# Mutating a minibinder against an Actinomadura HPF/RaiA protein

The binder covers a stretch of β-sheet, an adjoining loop and an arginine-rich helix on its target, an HPF/RaiA family ribosome-associated protein from Actinomadura. It is a helical minibinder of 81 residues that meets this surface with its first and fourth helices and nearby loops. The structures and binding effects described here may be plausible, but all are computed and none is measured.

Target sequence: MPGTVPEQFDIQVTTTADVTQDDVRRAHEIVTRVLAHAPRPVLHVSATLSVHHDPAVPRPNLVSLRVDLNGLPVNAHAAAASMQEAIGLAGTRLRARMESSVQRRDAFRKTPRHAGTADKAERRQLG

Starting binder: SFEHYAEYIRKILSMFEDPFPPEVSRAMRRVERRLTLENVRALKRALRADEDEEYREDREMLLKVLDEIEEVIEKHERELA

Predicted starting complex, target first:
């Protein structure tokens, strides 16, 4: 059945020994879901999941997502009390950051800036 | 142990290497070099002074982590005195 994009991007997942298969599977699912709607080609994805193993540390689960959106780096990170929470937070941040970063890049390309418009620019009624 | 918290903080701070202005980055480096109450409080002040909305959630998470570790540092320094 066509519709699945085979290997649009490589997802490199790095884990420490204390990360479970369920956590890896969930990270893969979330990253894949977020990046399946990427508005630009995804050239590389790196996901690092680590557990800092000490009962005195309140947020031992660390997730770092680093994405190359066709030359535009987008990164998101989280530390949380559970790996599931860390993965969810990082995924949510990645999606928001991806959308925001692309919007800024597109606006820059469409509207070259001229430094001389500092004085009360809204008087021009252009927006 | 206290050195465990210092390693933990260094790892977290290194994750955020890209998004912050120089004053915040300098404060982060001071904490990474020496995990002290003074350095943590300086970093918290720098984070609270930054008004960039794009990285607000990152700053809020860092502040929460620092609040938690500040109590550990206070206990450690008191016990050493």
């Amino acid at each position: 059945m066509p519709g699945t994009v085979p290997e649009q991007f490589d997802i490199q997942v790095t884990t420490t020994a204390d990360v479970t298969q369920d956590d890896v599977r969930r990270a893969h699912e979330i990253v894949t879901r977020v990046l399946a709607h990427a508005p630009r080609p995804v050239l590389h994805v790196s996901a690092t999941l680590s557990v800092h193993h000490d009962p005195a540390v309140p947020r031992p689960n660390l997730v770092s997502l680093r994405v190359d959106l066709n030359g535009l780096p987008v990164n998101a990170h989280a530390a949380a009390a559970s790996m599931q929470e860390a993965i969810g937070l990082a995924g949510t941040r990645l999606r928001a950051r991806m959308e925001s970063s692309v919007q800024r890049r597109d606006a820059f390309r469409k509207t070259p800036r001229h430094a001389g418009t500092a004085d009360k620019a809204e008087r021009r009624q252009l927006g | 142990s206290f050195e465990h918290y210092a390693e933990y903080i260094r790892k977290i701070l290194s994750m955020f290497e890209d998004p912050f202005p120089p004053e915040v980055s300098r404060a982060m480096r001071r904490v990474e070099r020496r995990l002290t109450l003074e350095n943590v409080r300086a970093l918290k002040r720098a984070l609270r002074a930054d008004e960039d909305e794009e990285y607000r959630e990152d700053r809020e998470m860092l502040l929460k982590v620092l609040d938690e570790i500040e109590e550990v540092i206070e206990k450690h320094e008191r016990e050493l005195a």

Each step mutates the baseline, the best binder so far, which initially is the starting sequence.

## K11F

Lys11, in the binder's first helix, rests against target Leu62. Phenylalanine here is predicted to be harmless but no improvement, so the baseline stands. The ring keeps that contact and reaches target Ser50, while binder Glu7 leaves target His52, so gains and losses may cancel.

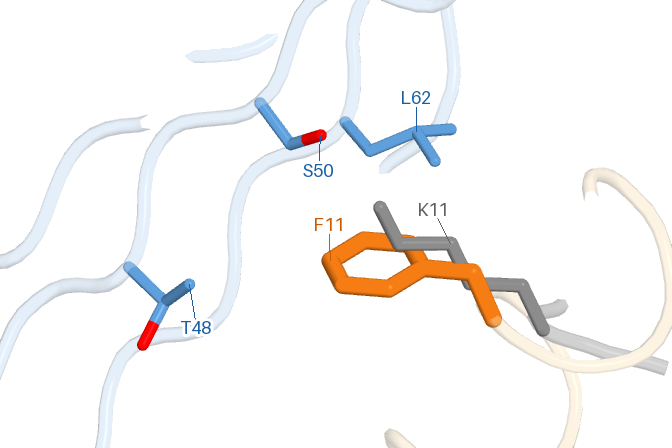
K11F near target Ser50 and Leu62, with the old side chain gray, the new one orange and target residues blue. Throughout, dashed lines are the polar contacts of just the one model drawn; the description keeps to bonds found in a majority of the models.

## E57L+M61E

In the fourth helix, binder Glu57 forms a salt bridge with target Arg93, and binder Met61 touches target Ala79. Predicted binding is weaker with both mutated, and the pair is dropped. No reliable pose emerges. Losing the charge pair or placing a carboxylate against alanine could be responsible.

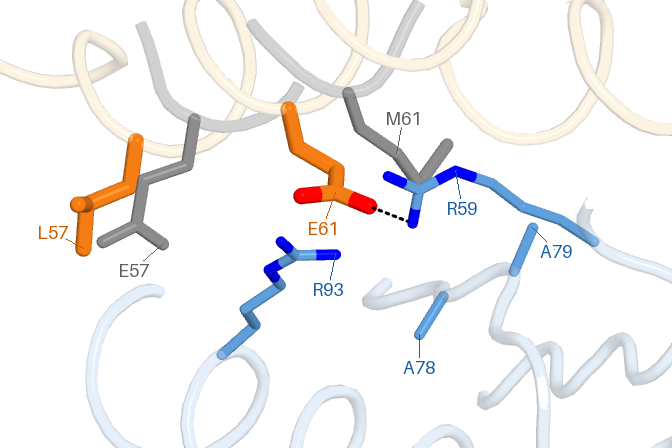
E57L+M61E with target Ala79 and Arg93.

## E7K+D58S

Binder Glu7 lies against target His52, while binder Asp58, in the fourth helix, pairs with target Arg97. These mutations are predicted to destabilize the complex greatly and are discarded. The variant cannot be placed with confidence. Removing acids plausibly suits an arginine-rich surface poorly, although neither mutation is tested alone.

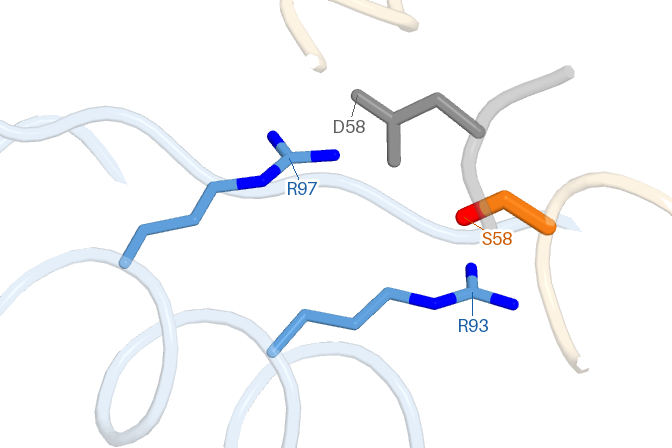
D58S beside target Arg93 and Arg97.

## Y8L+K11W

Tyr8, in the binder's first helix, nestles among target His52, Val57 and Arg59 and hydrogen-bonds to that arginine's backbone. Binder Lys11 touches target Leu62. The variant is expected to be a much weaker binder and is rejected. Its pose is uncertain, but leucine lacks tyrosine's ring and hydroxyl, and the bulky tryptophan may add to the cost.

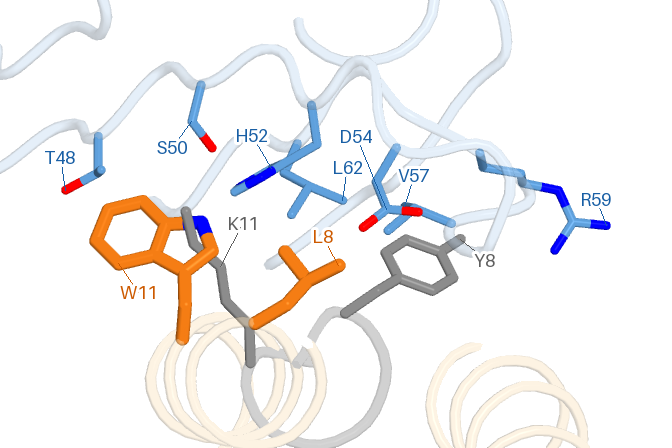
Y8L+K11W among target His52, Val57, Arg59 and Leu62.

## I12V+Y55R

Binder Ile12, in the first helix, contacts target Leu62, and binder Tyr55, in a loop, leans on target Arg97. Predicted binding is essentially unchanged, so the baseline stays. Val12 still reaches the leucine, whereas Arg55 finds no lasting partner, suggesting that the tyrosine contact is dispensable.

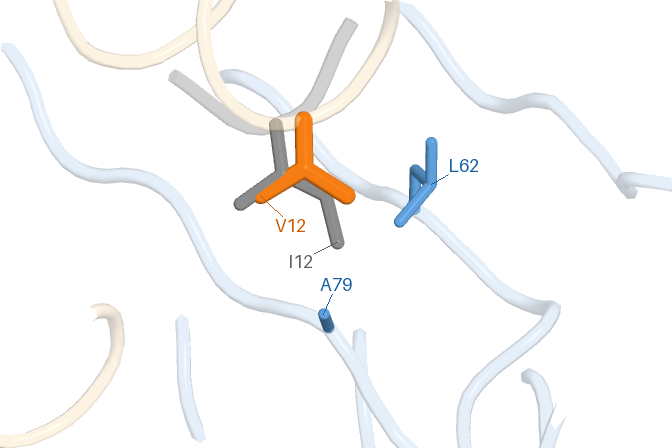
I12V near target Leu62 and Ala79.

## Y8I

Isoleucine replaces binder Tyr8, which lies against the target loop at His52, Val57 and Arg59. The mutation is predicted to be harmful and is not kept. There is no dependable pose, but this single change suggests that an aliphatic side chain cannot replace tyrosine's packing and hydrogen bond.

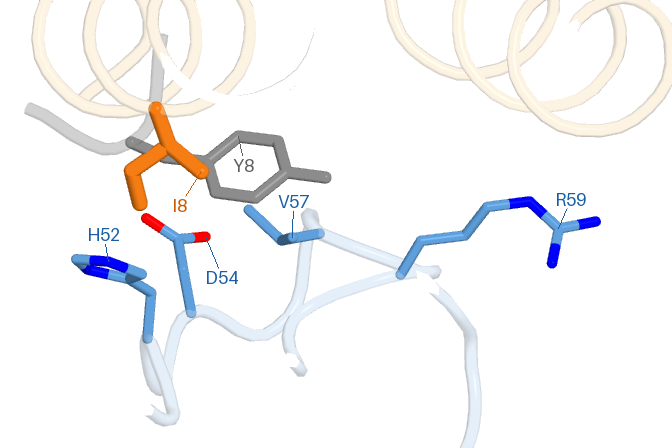
Y8I with target His52, Val57 and Arg59.

## I12N+F16I

Binder Ile12 and Phe16, a helical turn apart, cover target Leu62 and His77 respectively. Predicted binding is far weaker, and the pair is set aside. The new contacts are unresolved. A polar amide in a nonpolar patch and the loss of an aromatic ring may both contribute.

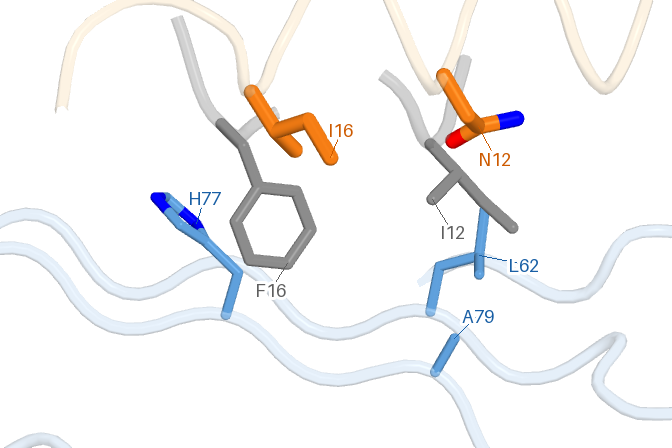
I12N+F16I laid onto the earlier design's pose, near target Leu62, His77 and Ala79.

## F16N

Binder Phe16, resting on target His77, becomes asparagine. This is predicted to destabilize the complex, so phenylalanine stays. Asn16 still touches the histidine, but a small polar group probably covers it less well than a ring.

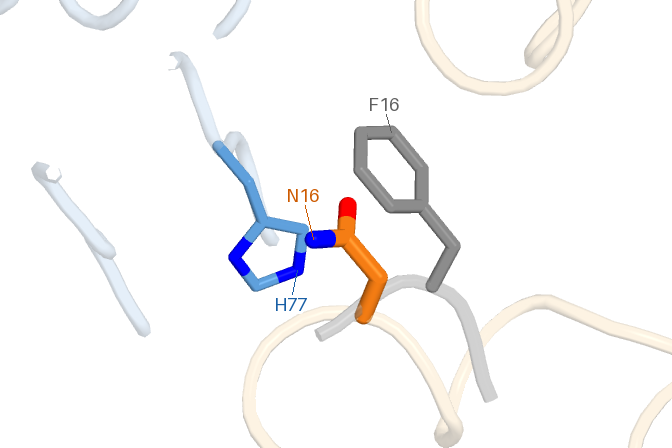
F16N beside target His77.

## Y8I+K64R

Binder Tyr8 and Lys64 both touch target Arg59, the lysine bringing a like charge close from the fourth helix. The pair is predicted to be very harmful and is rejected. No trustworthy pose results. Since it fares worse than Y8I alone, Arg64 may add a penalty, perhaps by crowding the target arginine.

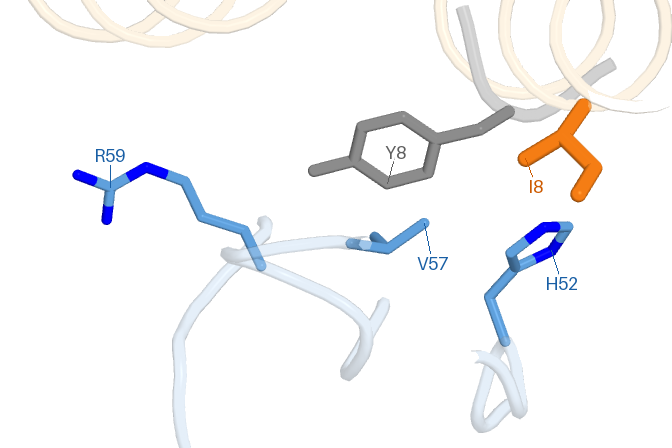
Y8I laid onto the earlier design's pose, with target His52, Val57 and Arg59.

## E53P

Glu53 sits in a binder loop and has no regular target partner. Proline is predicted to be harmless, without enough benefit to replace the baseline. It also stays clear of the target, which probably explains the tolerance, although binder Tyr5 loses touch with target Val57.

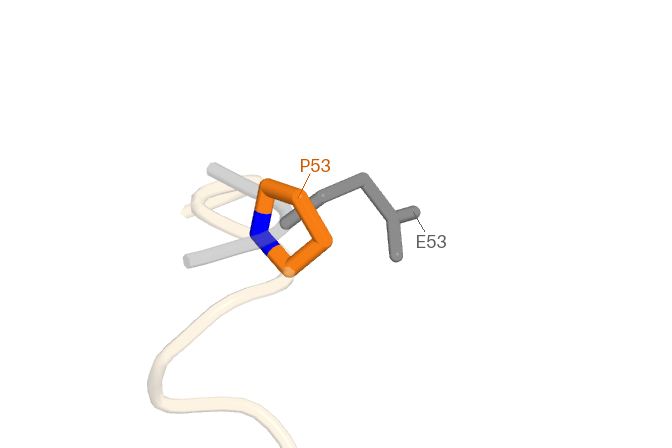
E53P, with no target residue close enough to draw.

## V65L+E68L

In the fourth helix, binder Val65 grazes target Arg59, while binder Glu68 forms a salt bridge with it and touches target Pro58. Predicted binding is about the same, and the baseline holds. Leu68 keeps the proline contact and Leu65 brushes both target residues, so the salt bridge appears replaceable.

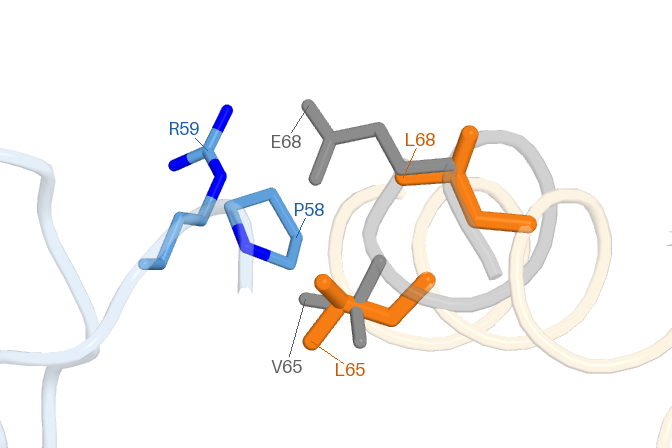
V65L+E68L near target Pro58 and Arg59.

## H4S

His4, early in the binder's first helix, touches and hydrogen-bonds to target Asp54. Serine is predicted to be helpful, and H4S enters the baseline. Ser4 retains those interactions and adds hydrogen bonds to target His52 through both side chain and backbone. Its small size may let the helix settle closer to the target loop.

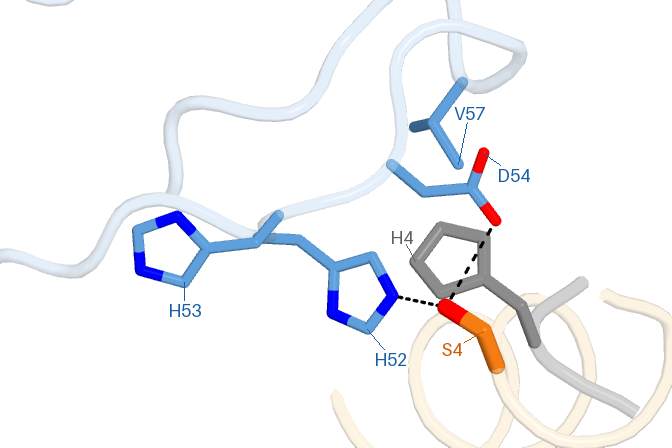
H4S beside target His52 and Asp54.

## F16Y+D58E

Binder Phe16 now contacts target His77 and Ala78, and binder Asp58 pairs with target Arg97. The variant is expected to be a weaker binder than the H4S baseline and is not adopted. Tyr16 stays on the histidine and hydrogen-bonds to the alanine's backbone, while Glu58 keeps the salt bridge and also reaches the histidine. These contacts do not explain the decline.

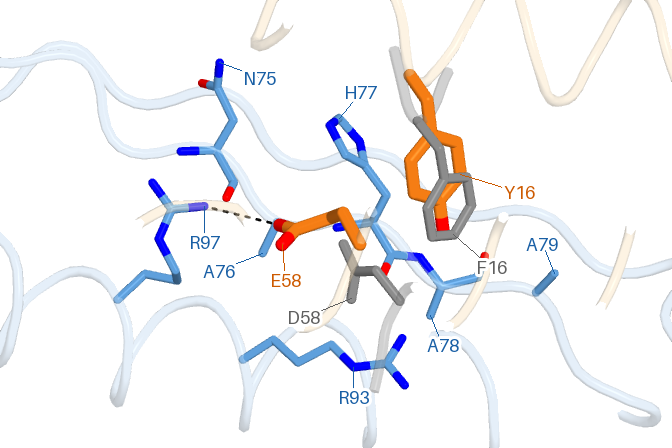
F16Y+D58E with target His77, Ala78 and Arg97.

## P19D+E74R

Neither binder Pro19, in the loop after the first helix, nor binder Glu74, in the fourth helix, consistently touches the target. The pair is predicted to stabilize the complex, and both join H4S in the baseline. Asp19 hydrogen-bonds to target Asn75 and His77, and the backbone of binder Met15 gains a bond to target Arg66. Arg74 has no stable partner there, making aspartate the likelier contributor, though the effects are not separated.

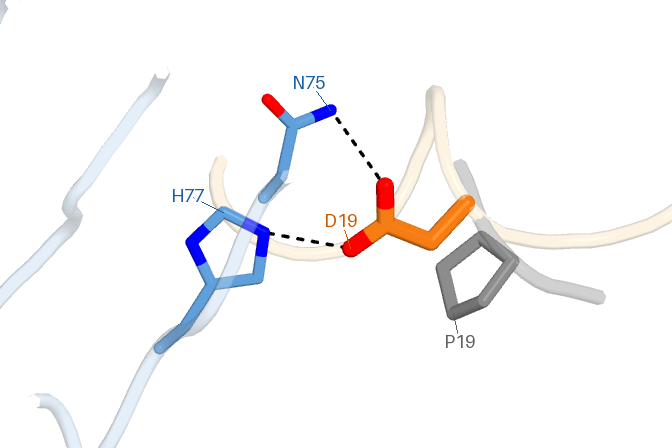
P19D near target Asn75 and His77.

## I12L+F16Y

In this baseline, binder Ile12 touches target Leu62 and binder Phe16 touches target His77. Predicted binding is stronger with both mutated, and both are carried forward. Tyr16 keeps the histidine contact, and Leu12 only skims target Leu62 and Ala79, but binder Tyr8 now reaches that leucine and binder Met61 regains the alanine, lost in the previous step. The patch may fit better as a whole. F16Y also appears in the unfavorable F16Y+D58E, so its own contribution is unclear.

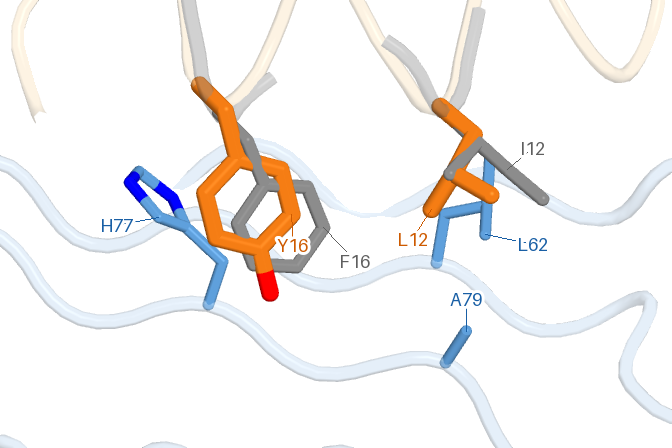
I12L+F16Y near target Leu62, His77 and Ala79, with the old binder laid onto the new pose.

## D52S

Binder Asp52 is a loop residue without a persistent target contact. Serine leaves predicted binding much as it is and is not retained. The contacts are unchanged, as expected for a position outside the interface.

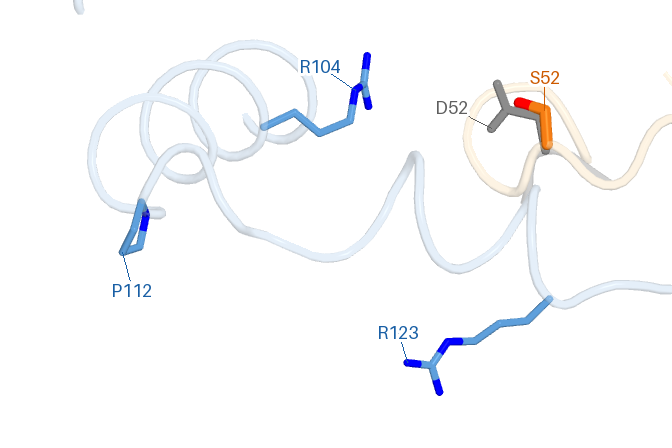
D52S with target Arg104, Pro112 and Arg123.

## E54F

Binder Glu54, in the same loop, forms a salt bridge with target Arg104 and meets target Arg97 through packing and a backbone hydrogen bond. Phenylalanine is predicted to be harmful, so glutamate remains. The ring spreads over target Arg97, Ser100, Ser101 and Arg104, but the polar interactions disappear, as does a salt bridge from binder Asp58 to target Arg93. Added packing apparently cannot repay these losses.

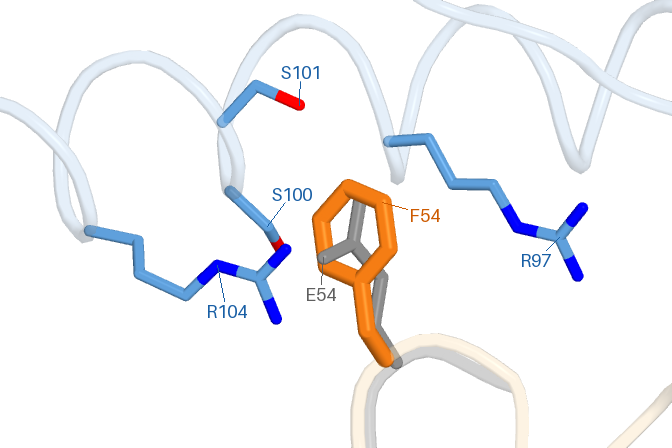
E54F against target Arg97, Ser100, Ser101 and Arg104, with the old binder laid onto the new pose.

## H4S+I12L+F16Y+P19D+E74R

The best design carries these five mutations. It is expected to be a far stronger binder than the start, and its interface is modelled with confidence.

Final binder: SFESYAEYIRKLLSMYEDDFPPEVSRAMRRVERRLTLENVRALKRALRADEDEEYREDREMLLKVLDEIEEVIRKHERELA

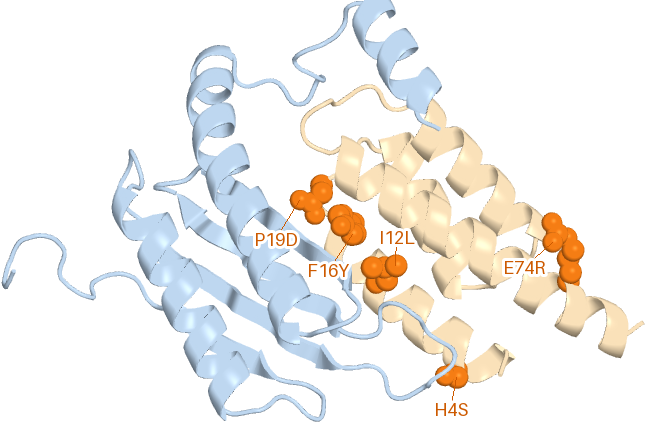
The final complex, with the target pale blue, the binder pale orange and side chains that differ from the start as orange spheres.

## What this target wants from a binder

Against the target loop, the predictions favor a small hydrogen-bonding serine at binder position 4 and tyrosine at 8. Every variant with an aliphatic residue at 8 fares worse.

Over the sheet around target Leu62 and His77, they favor a nonpolar side chain at binder position 12 and an aromatic ring at 16, with leucine and tyrosine the best pairing tried. Binder Met15 and Met61 complete this patch, and binder Asp19, introduced together with Arg74, supplies hydrogen bonds at its edge. Variants that put asparagine or glutamate at binder positions 12, 16 or 61 have weaker predicted binding, though only F16N is tested alone.

Opposite target Arg93, Arg97 and Arg104, the predictions favor acids at binder positions 54, 57 and 58, with aspartate the safer choice at 58 and the clearest evidence at 54. Binder positions 11, 52, 53, 55, 65 and 68 each tolerate a substitution. The changes to avoid are those that remove the rings at 8 and 16 or trade the acids facing the target helix for uncharged side chains.